# Refining a minibinder against a STAS domain

The target is a STAS domain-containing protein from Christiangramia; the sequence shown may be one domain of it.

Target sequence: MIEIFTQGHQVKLNGQINSENVSEVEKQIDDLLDTYEGVSLDLNDISSIDTCGFFMLYVVQQRALLHGKKVEIECATNDMIKKHAAGSQLSFLFGSLKLV

The binder is a helical protein of 80 residues.

Starting design: NEEELLKEIKEEKEFLRELAYDFFENLNKATDDPDEKIKIGNQLLGYFISLENRYSGTMKIVIREAMEKLVKGYIEEVKQ

Backbone model:
């Protein structure tokens, strides 16, 4: 289950990111990049995210970069995501992602 | 026109292919455990299977088939 709240170039995601919803999230981000030069994703209330979700984040950041745009990922108070960045089996993805 | 569509498909396929290869290279560096590689590879396969809203028409079919084949190839290589 994912809830997506959009206001301008800011997107807040609540719940779980997985293969059942990753395509919808990606489309919302890419559609905003048709209008804005950057998108800010707030992931602080995400309760779970798998490899599918992390790869999607990698894809949207890299696609934005190719077009001179930016996807910024805010996760400063999400201990689950920060723990993945610090030493999980998925830590290798965080060298390719830019998280705040 | 048809030429422009084929170019867009080729460029997007190459973009995703390079990201997937980067992912596999880093996964191989992060772990030697084949069960872990297969588990994570199957989760990546789920991303490409679920491209329902990103592309349409011929582009969706071609991209999905190419990327599924690439990821399944990695998984099979790991099993050997």
């Amino acid at each position: 289950m994912i809830e997506i709240f959009t206001q301008g170039h800011q997107v807040k995601l609540n719940g779980q990111i997985n293969s059942e919803n990753v395509s919808e999230v990606e489309k919302q981000i890419d559609d905003l990049l048709d209008t804005y030069e950057g998108v800010s994703l707030d992931l602080n209330d995400i309760s779970s995210i798998d490899t599918c979700g992390f790869f999607m984040l990698y894809v949207v950041q890299q696609r934005a970069l190719l077009h001179g745009k930016k996807v910024e990922i805010e996760c400063a108070t999400n201990d689950m995501i920060k723990k993945h960045a610090a030493g999980s089996q998925l830590s290798f993805l965080f060298g390719s992602l830019k998280l705040v | 026109n048809e030429e422009e569509l084929l170019k867009e498909i080729k460029e997007e396929k190459e973009f995703l292919r390079e990201l997937a290869y980067d992912f596999f290279e880093n996964l191989n560096k992060a772990t030697d455990d084949p069960d872990e590689k297969i588990k994570i590879g199957n989760q990546l396969l789920g991303y490409f299977i679920s491209l329902e809203n990103r592309y349409s028409g011929t582009m969706k079919i071609v991209i999905r088939e190419a990327m599924e084949k690439l990821v399944k190839g990695y998984i099979e290589e790991v099993k050997q």

The site is largely helical. Target Phe55, Tyr58 and Val59 form a hydrophobic patch, flanked by polar Ser23, Glu26 and Arg63 and by a loop carrying Gln89 and Leu90. Binder helices 1 and 2 lie against it.

All structures and binding effects here are computed, not measured. Each step applies swaps to the baseline, the best binder so far, which stays the same unless a solution replaces it.

## Step 1

Problem: What follows from L16I and D22V in helix 1, with L51Y in helix 2?

Solution: Predicted affinity falls sharply. Binder Ile16 loses leucine's packing on target Val59, and Val22 cannot make aspartate's hydrogen bond to target Tyr58. Binder Tyr51 finds no steady partner, while backbone hydrogen bonds to target Ser23 disappear.

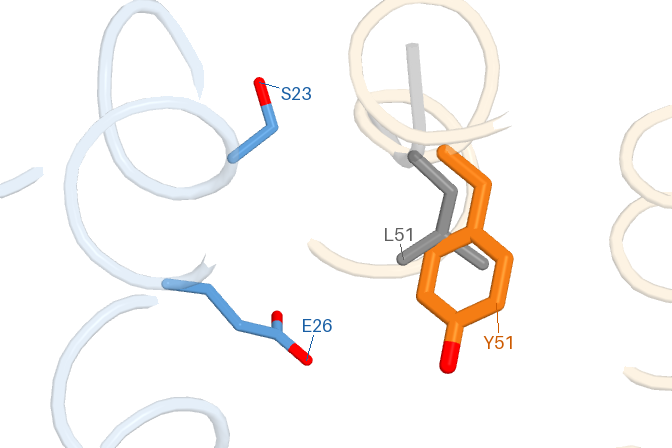
L51Y near target Ser23 and Glu26, with the old side chain gray, the new one orange and target residues blue. Dashes in these pictures mark polar contacts in a single prediction; some don't hold up in repeat predictions, and the text doesn't count them.

## Step 2

Problem: How do E12R and L19F, both in helix 1, fare?

Solution: The pair is computed to be strongly unfavorable. At binder position 12, a salt bridge to target Arg63 becomes a meeting of positive charges, which probably repel. Binder Phe19 keeps leucine's contacts with target Tyr58, Val59 and Gln62 but misses Phe55.

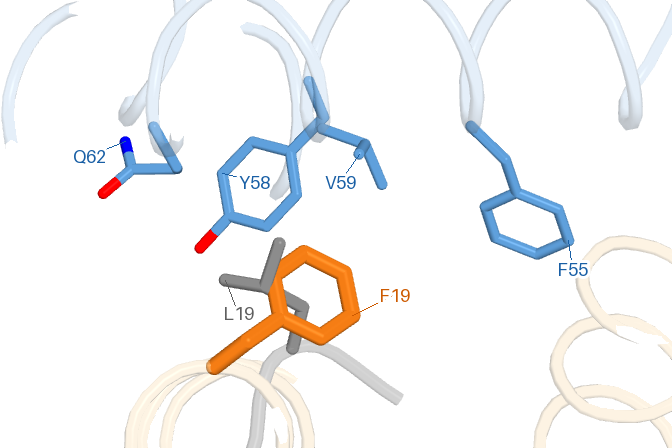
L19F with target Phe55, Tyr58, Val59 and Gln62.

## Step 3

Problem: What happens with E12A and F23Y in helix 1, plus Y47F in helix 2?

Solution: Predicted affinity falls steeply, and the binder cannot be placed reliably. The old contacts suggest why: the swaps remove the charge paired with target Arg63 and the hydroxyl bonded to target Glu26, and add a polar group where binder Phe23 meets hydrophobic residues.

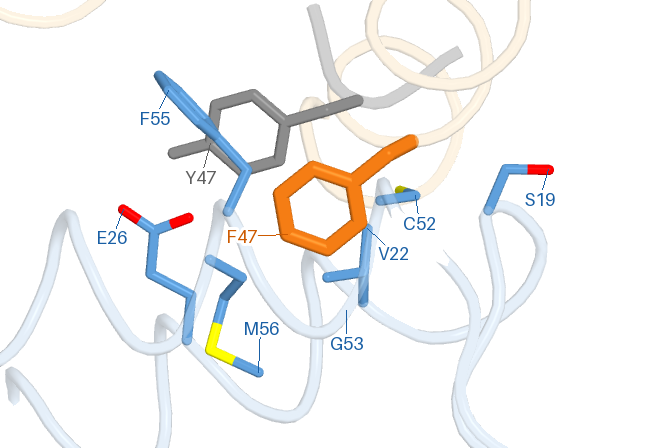
Y47F, laid onto the baseline's pose, near target Glu26, Phe55 and Met56.

## Step 4

Problem: Do D22Y, N26E and Y47L help?

Solution: They are computed to be highly unfavorable. Binder Leu47 keeps target Cys52 and Phe55 but loses tyrosine's reach to Val22, Met56 and Val59 and its hydrogen bond to Glu26. In helix 1, Tyr22 trades a hydrogen bond for packing on target Tyr58, and the new glutamate only grazes target Phe92.

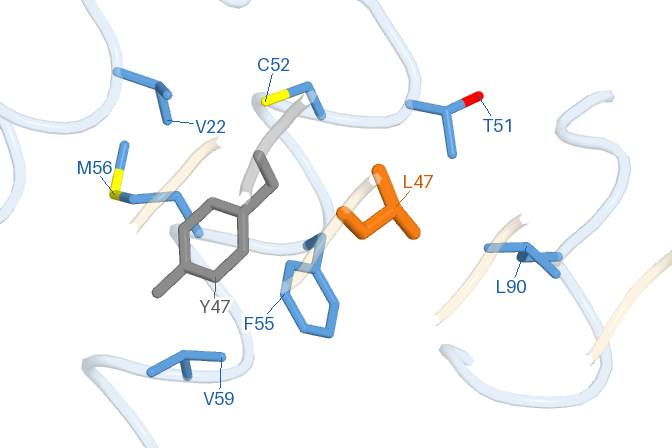
Y47L with target Thr51, Cys52, Phe55 and Met56.

## Step 5

Problem: What does F23Y do alongside Q43N in helix 2?

Solution: Predicted affinity falls. Binder Phe23 rests on target Thr51, Phe55, Phe92 and Leu93, whereas tyrosine keeps only Leu93, perhaps because its hydroxyl fits poorly there. Binder Asn43, shorter than glutamine, loses the hydrogen bond to target Thr51.

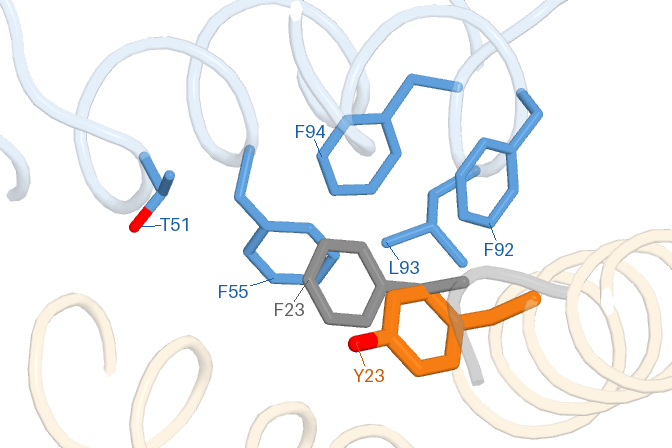
F23Y among target Thr51, Phe55, Phe92 and Leu93.

## Step 6

Problem: What comes of N26F in helix 1, with I40T and R54K in helix 2?

Solution: Predicted affinity hardly moves. Binder Phe26 extends packing from target Phe92 to Tyr58 and Ser96, but the smaller Thr40 leaves target Leu90. Binder Lys54 keeps arginine's salt bridge to target Asp30 and loses the one to Glu26. Gains and losses may cancel.

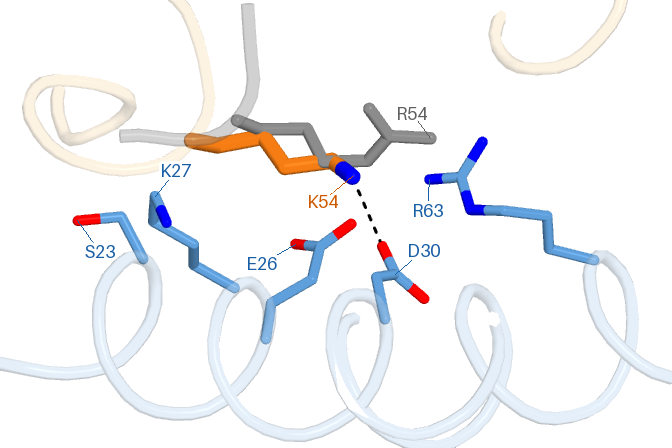
R54K near target Glu26, Asp30 and Arg63.

## Step 7

Problem: How does the binder respond to L19I, L27V and Q43H?

Solution: The set is computed to be unfavorable. In helix 1, Ile19 loses target Val59 and the shorter Val27 loses target Phe92, suggesting thinner hydrophobic cover. Binder His43 touches target Asp50 and Thr51 without glutamine's hydrogen bond.

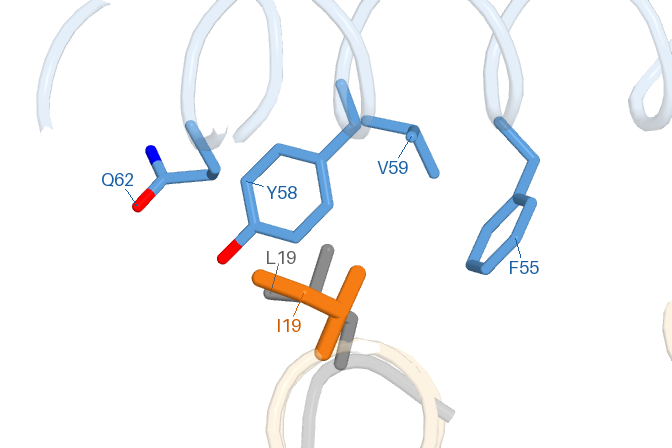
L19I with target Phe55, Tyr58, Val59 and Gln62.

## Step 8

Problem: What is the effect of E52Y and N53P, late in helix 2?

Solution: Predicted affinity stays level. Binder Tyr52 gains packing on target Glu26 and a hydrogen bond to Asp30. Against that, binder Pro53 gives up asparagine's contacts with target Ser23, and binder Arg54 loses its salt bridge to target Glu26.

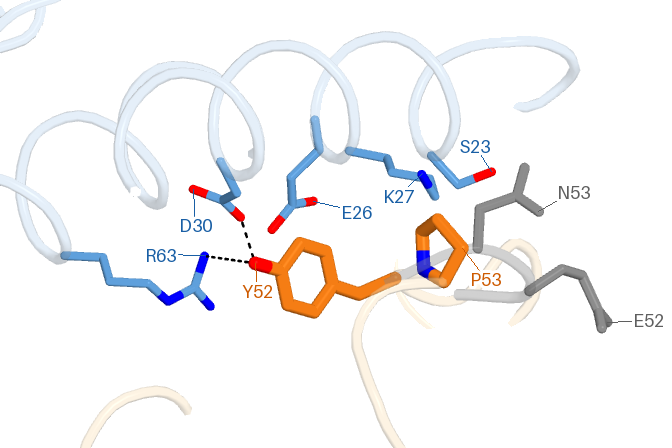
E52Y and N53P near target Ser23, Glu26 and Asp30, with the old binder laid onto the new pose.

## Step 9

Problem: Where do D22T, S50A and N53K lead?

Solution: The computed effect is about neutral. Binder Thr22 and Lys53 give up hydrogen bonds to target Tyr58 and Ser23, respectively, while Ala50 keeps its backbone bond to Ser23. Binder Asn26 gains a bond to target Leu93's backbone, possibly compensating.

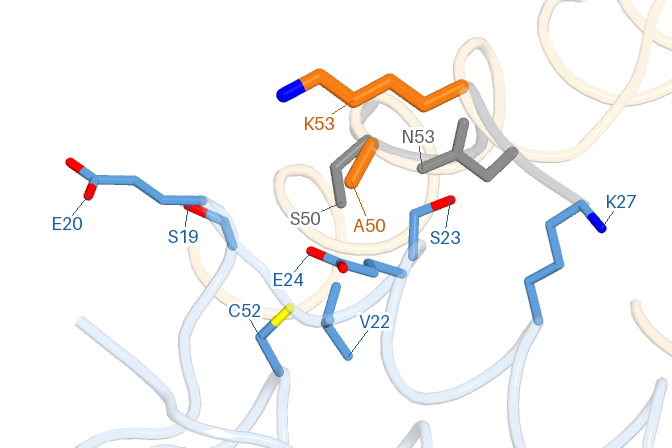
S50A and N53K near target Ser19, Glu20 and Ser23.

## Step 10

Problem: What if D22Y is paired with S50A?

Solution: Predicted affinity rises, and this becomes the baseline. Where aspartate only hydrogen-bonds to target Tyr58, binder Tyr22 packs on Tyr58 and Phe92 and bonds to Ser96. A ring plausibly suits these aromatic neighbors. Binder Ala50 preserves serine's contacts with target Ser19 and Ser23, so that hydroxyl seems dispensable.

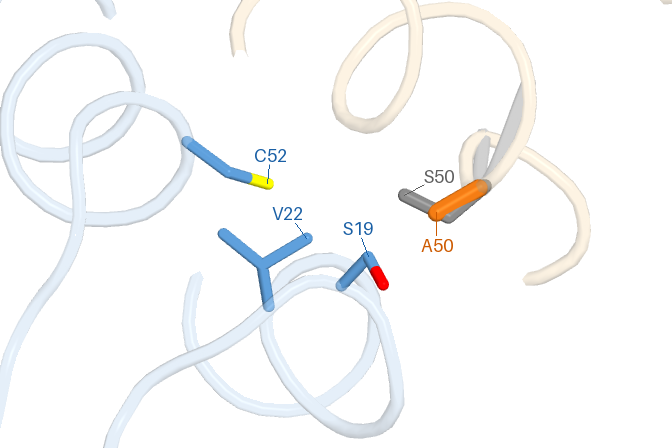
S50A beside target Ser19, Val22 and Cys52.

## Step 11

Problem: How do L16M in helix 1 and I40M in helix 2 perform?

Solution: Predicted affinity falls a long way. Binder Met16 still touches target Val59, and Met40 adds target Thr51 to Leu90. Binder Phe23 loses target Leu93, and Arg54 loses a backbone bond to target Ser23, but the contacts do not explain so large a drop.

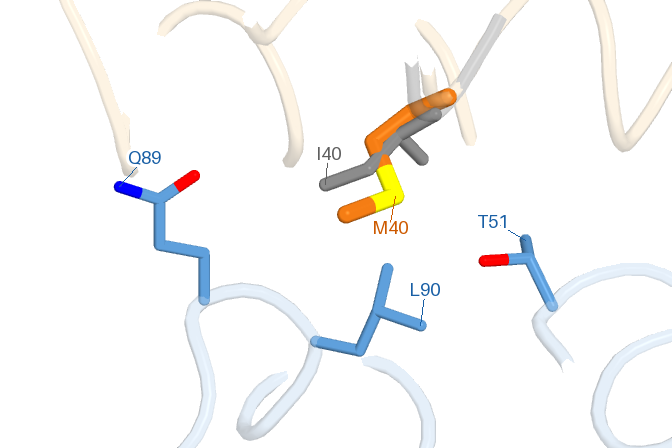
I40M with target Thr51, Gln89 and Leu90.

## Step 12

Problem: Do L44I and E52D in helix 2 matter?

Solution: Predicted affinity is essentially unchanged. Binder Ile44 stays on target Phe55 and adds Thr51, although binder Leu19 slips off Phe55. Binder Asp52, like glutamate, only brushes target Ser23.

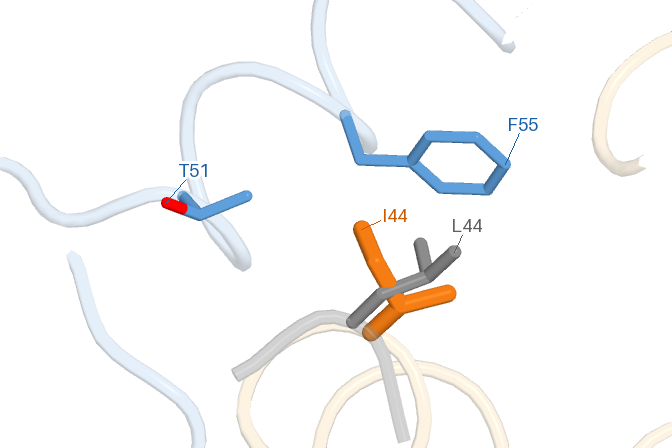
L44I against target Thr51 and Phe55.

## Step 13

Problem: What results from Y22D in helix 1 with N42E in helix 2?

Solution: The combination is computed to be unfavorable. Binder Asp22 regains its hydrogen bond to target Tyr58 but forfeits the ring's packing and the bond to Ser96. Binder position 42 has no steady contact either way, making position 22 the likelier cause, though added negative charge could contribute.

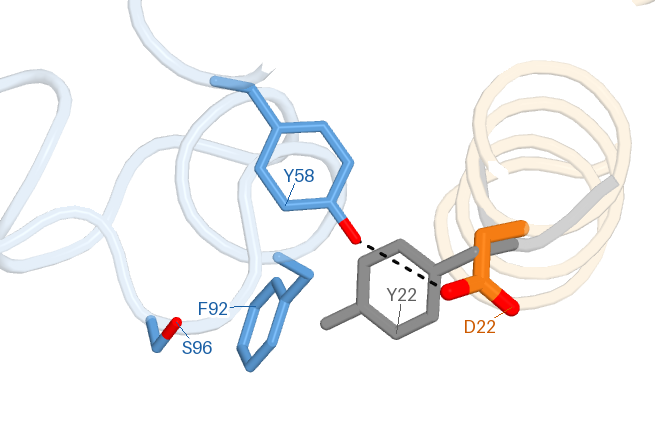
Y22D with target Tyr58, Phe92 and Ser96.

## Step 14

Problem: How do Q43E in helix 2 and R64Y in helix 3 compare with the baseline?

Solution: They are computed to be favorable and are carried forward. Binder Glu43 keeps glutamine's hydrogen bonds to the side chain and backbone of target Thr51 and now packs on Asp50, despite their like charges. A carboxylate may accept those bonds better. Binder position 64 has no steady contact before or after, but an indirect contribution remains possible.

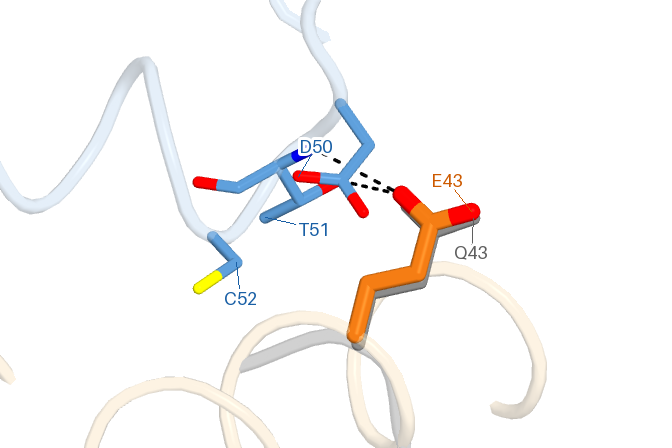
Q43E with target Asp50, Thr51 and Cys52.

## Step 15

Problem: What do Y22N and N53K bring?

Solution: Predicted affinity holds about steady. Binder Asn22 loses tyrosine's packing on target Tyr58 and its bond to Ser96, while position 53 remains without a steady partner. New bonds from binder Asn26 to the backbone of target Phe92 and Leu93 may compensate, so the ring appears replaceable.

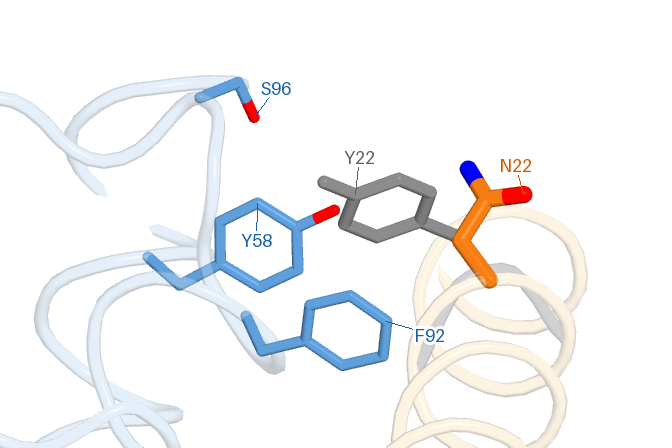
Y22N near target Tyr58, Phe92 and Ser96.

## Step 16

Problem: What happens with F15Y and L19K in helix 1, plus E36D in helix 2?

Solution: Predicted affinity rises, and all three swaps join the baseline. Binder Tyr15 keeps phenylalanine's packing on target Gln62 and Arg63, adds Val59 and Leu66, and hydrogen-bonds to the backbone of Val59 and Arg63. Binder Lys19 retains leucine's contacts, presumably through its hydrocarbon stem, and Asp36 keeps the bond to target Gln89. The new hydroxyl is a plausible contributor, but it is not tested alone.

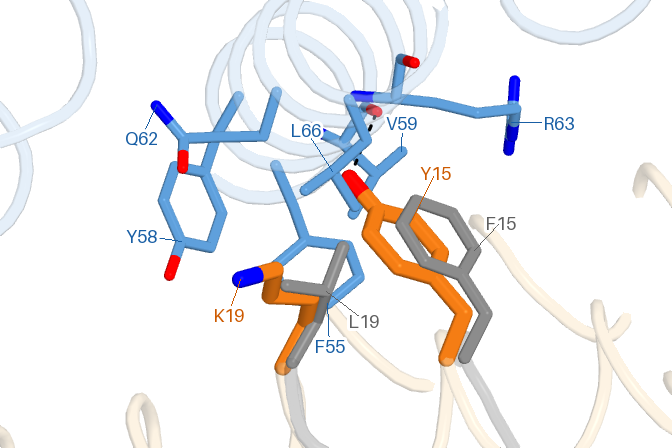
F15Y and L19K along target Phe55, Val59, Gln62 and Arg63.

## Step 17

Problem: How do Y15R in helix 1 and F48L and L51F in helix 2 fare?

Solution: They are computed to be very unfavorable, leaving no dependable pose. Binder Arg15 would replace a well-packed ring with a positive charge beside target Arg63. Binder position 48 loses the ring that lies on target Phe55, and position 51 grows bulkier beside target Ser23. Any of these could matter.

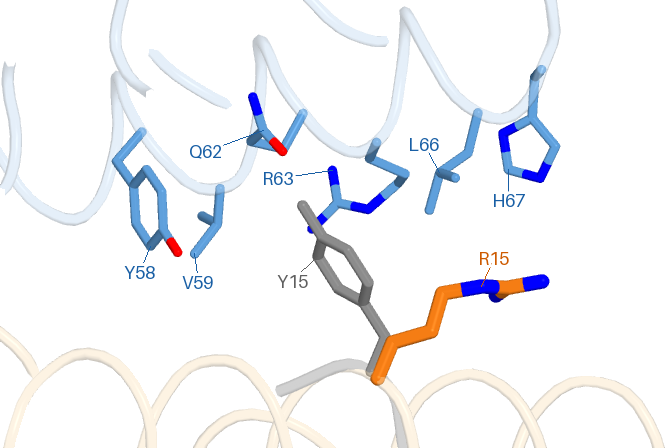
Y15R, laid onto the baseline's pose, near target Val59, Gln62, Arg63 and Leu66.

## Step 18

Problem: What follows from K19W and F23Q in helix 1?

Solution: Predicted affinity falls heavily, and the binder's placement becomes uncertain. Tryptophan may be too bulky for lysine's place against target Phe55, Tyr58, Val59 and Gln62. Polar glutamine probably cannot replace binder Phe23 among target Phe55, Leu90, Phe92 and Leu93.

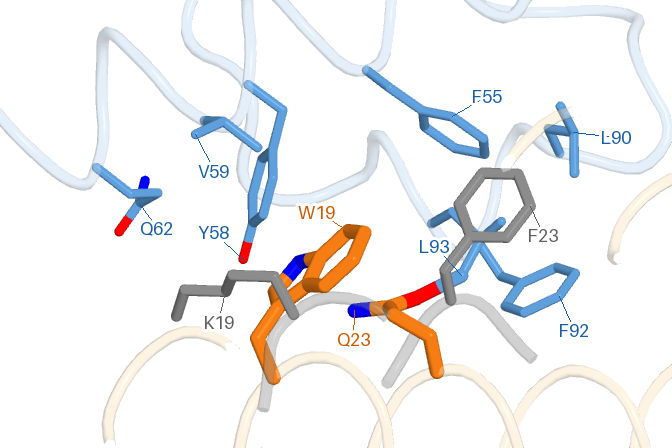
K19W and F23Q with target Phe55, Tyr58, Phe92 and Leu93.

## What this target wants from a binder

The best design comes from step 16 and carries F15Y, L19K, D22Y, E36D, Q43E, S50A and R64Y. Its predicted affinity is far above the start's, and its interface is modelled with confidence.

Final design: NEEELLKEIKEEKEYLREKAYYFFENLNKATDDPDDKIKIGNELLGYFIALENRYSGTMKIVIYEAMEKLVKGYIEEVKQ

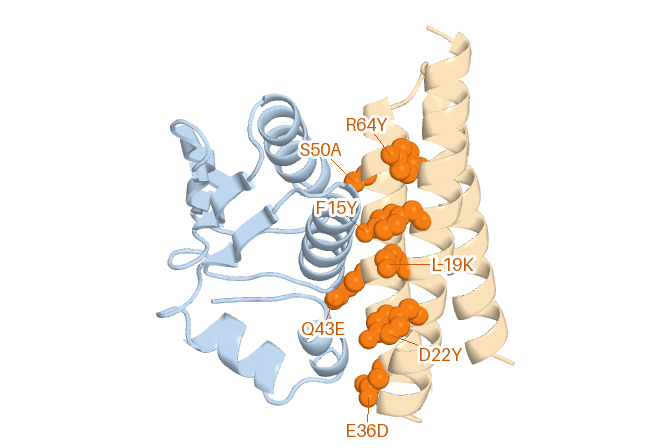
The final complex, with the target pale blue, the binder pale orange and side chains that differ from the start as orange spheres.

Every step combines swaps, so preferences at single positions are inferences. The predictions favor an aromatic core: binder Phe23 against target Phe55, Phe92 and Leu93, and binder Tyr47 over target Cys52, Phe55 and Met56, its hydroxyl bonded to Glu26. Binder Leu16, Leu27, Leu44 and Phe48 supply surrounding hydrophobic packing. Position 19 takes leucine or lysine, and tyrosine at 22 appears helpful but not essential.

For polar contacts, the predictions favor binder Glu12 opposite target Arg63, Tyr15 reaching the nearby target backbone, and Glu43 bonded to target Thr51. Binder positions 52 to 54 tolerate the swaps tried.

They argue against positive charge facing target Arg63 from binder positions 12 or 15, polar groups at 23, and losing tyrosine at 47. Designs with isoleucine or methionine at 16, rings at 19 or 51, or isoleucine at 19 also have lower predicted affinity, as do those with asparagine or histidine at 43.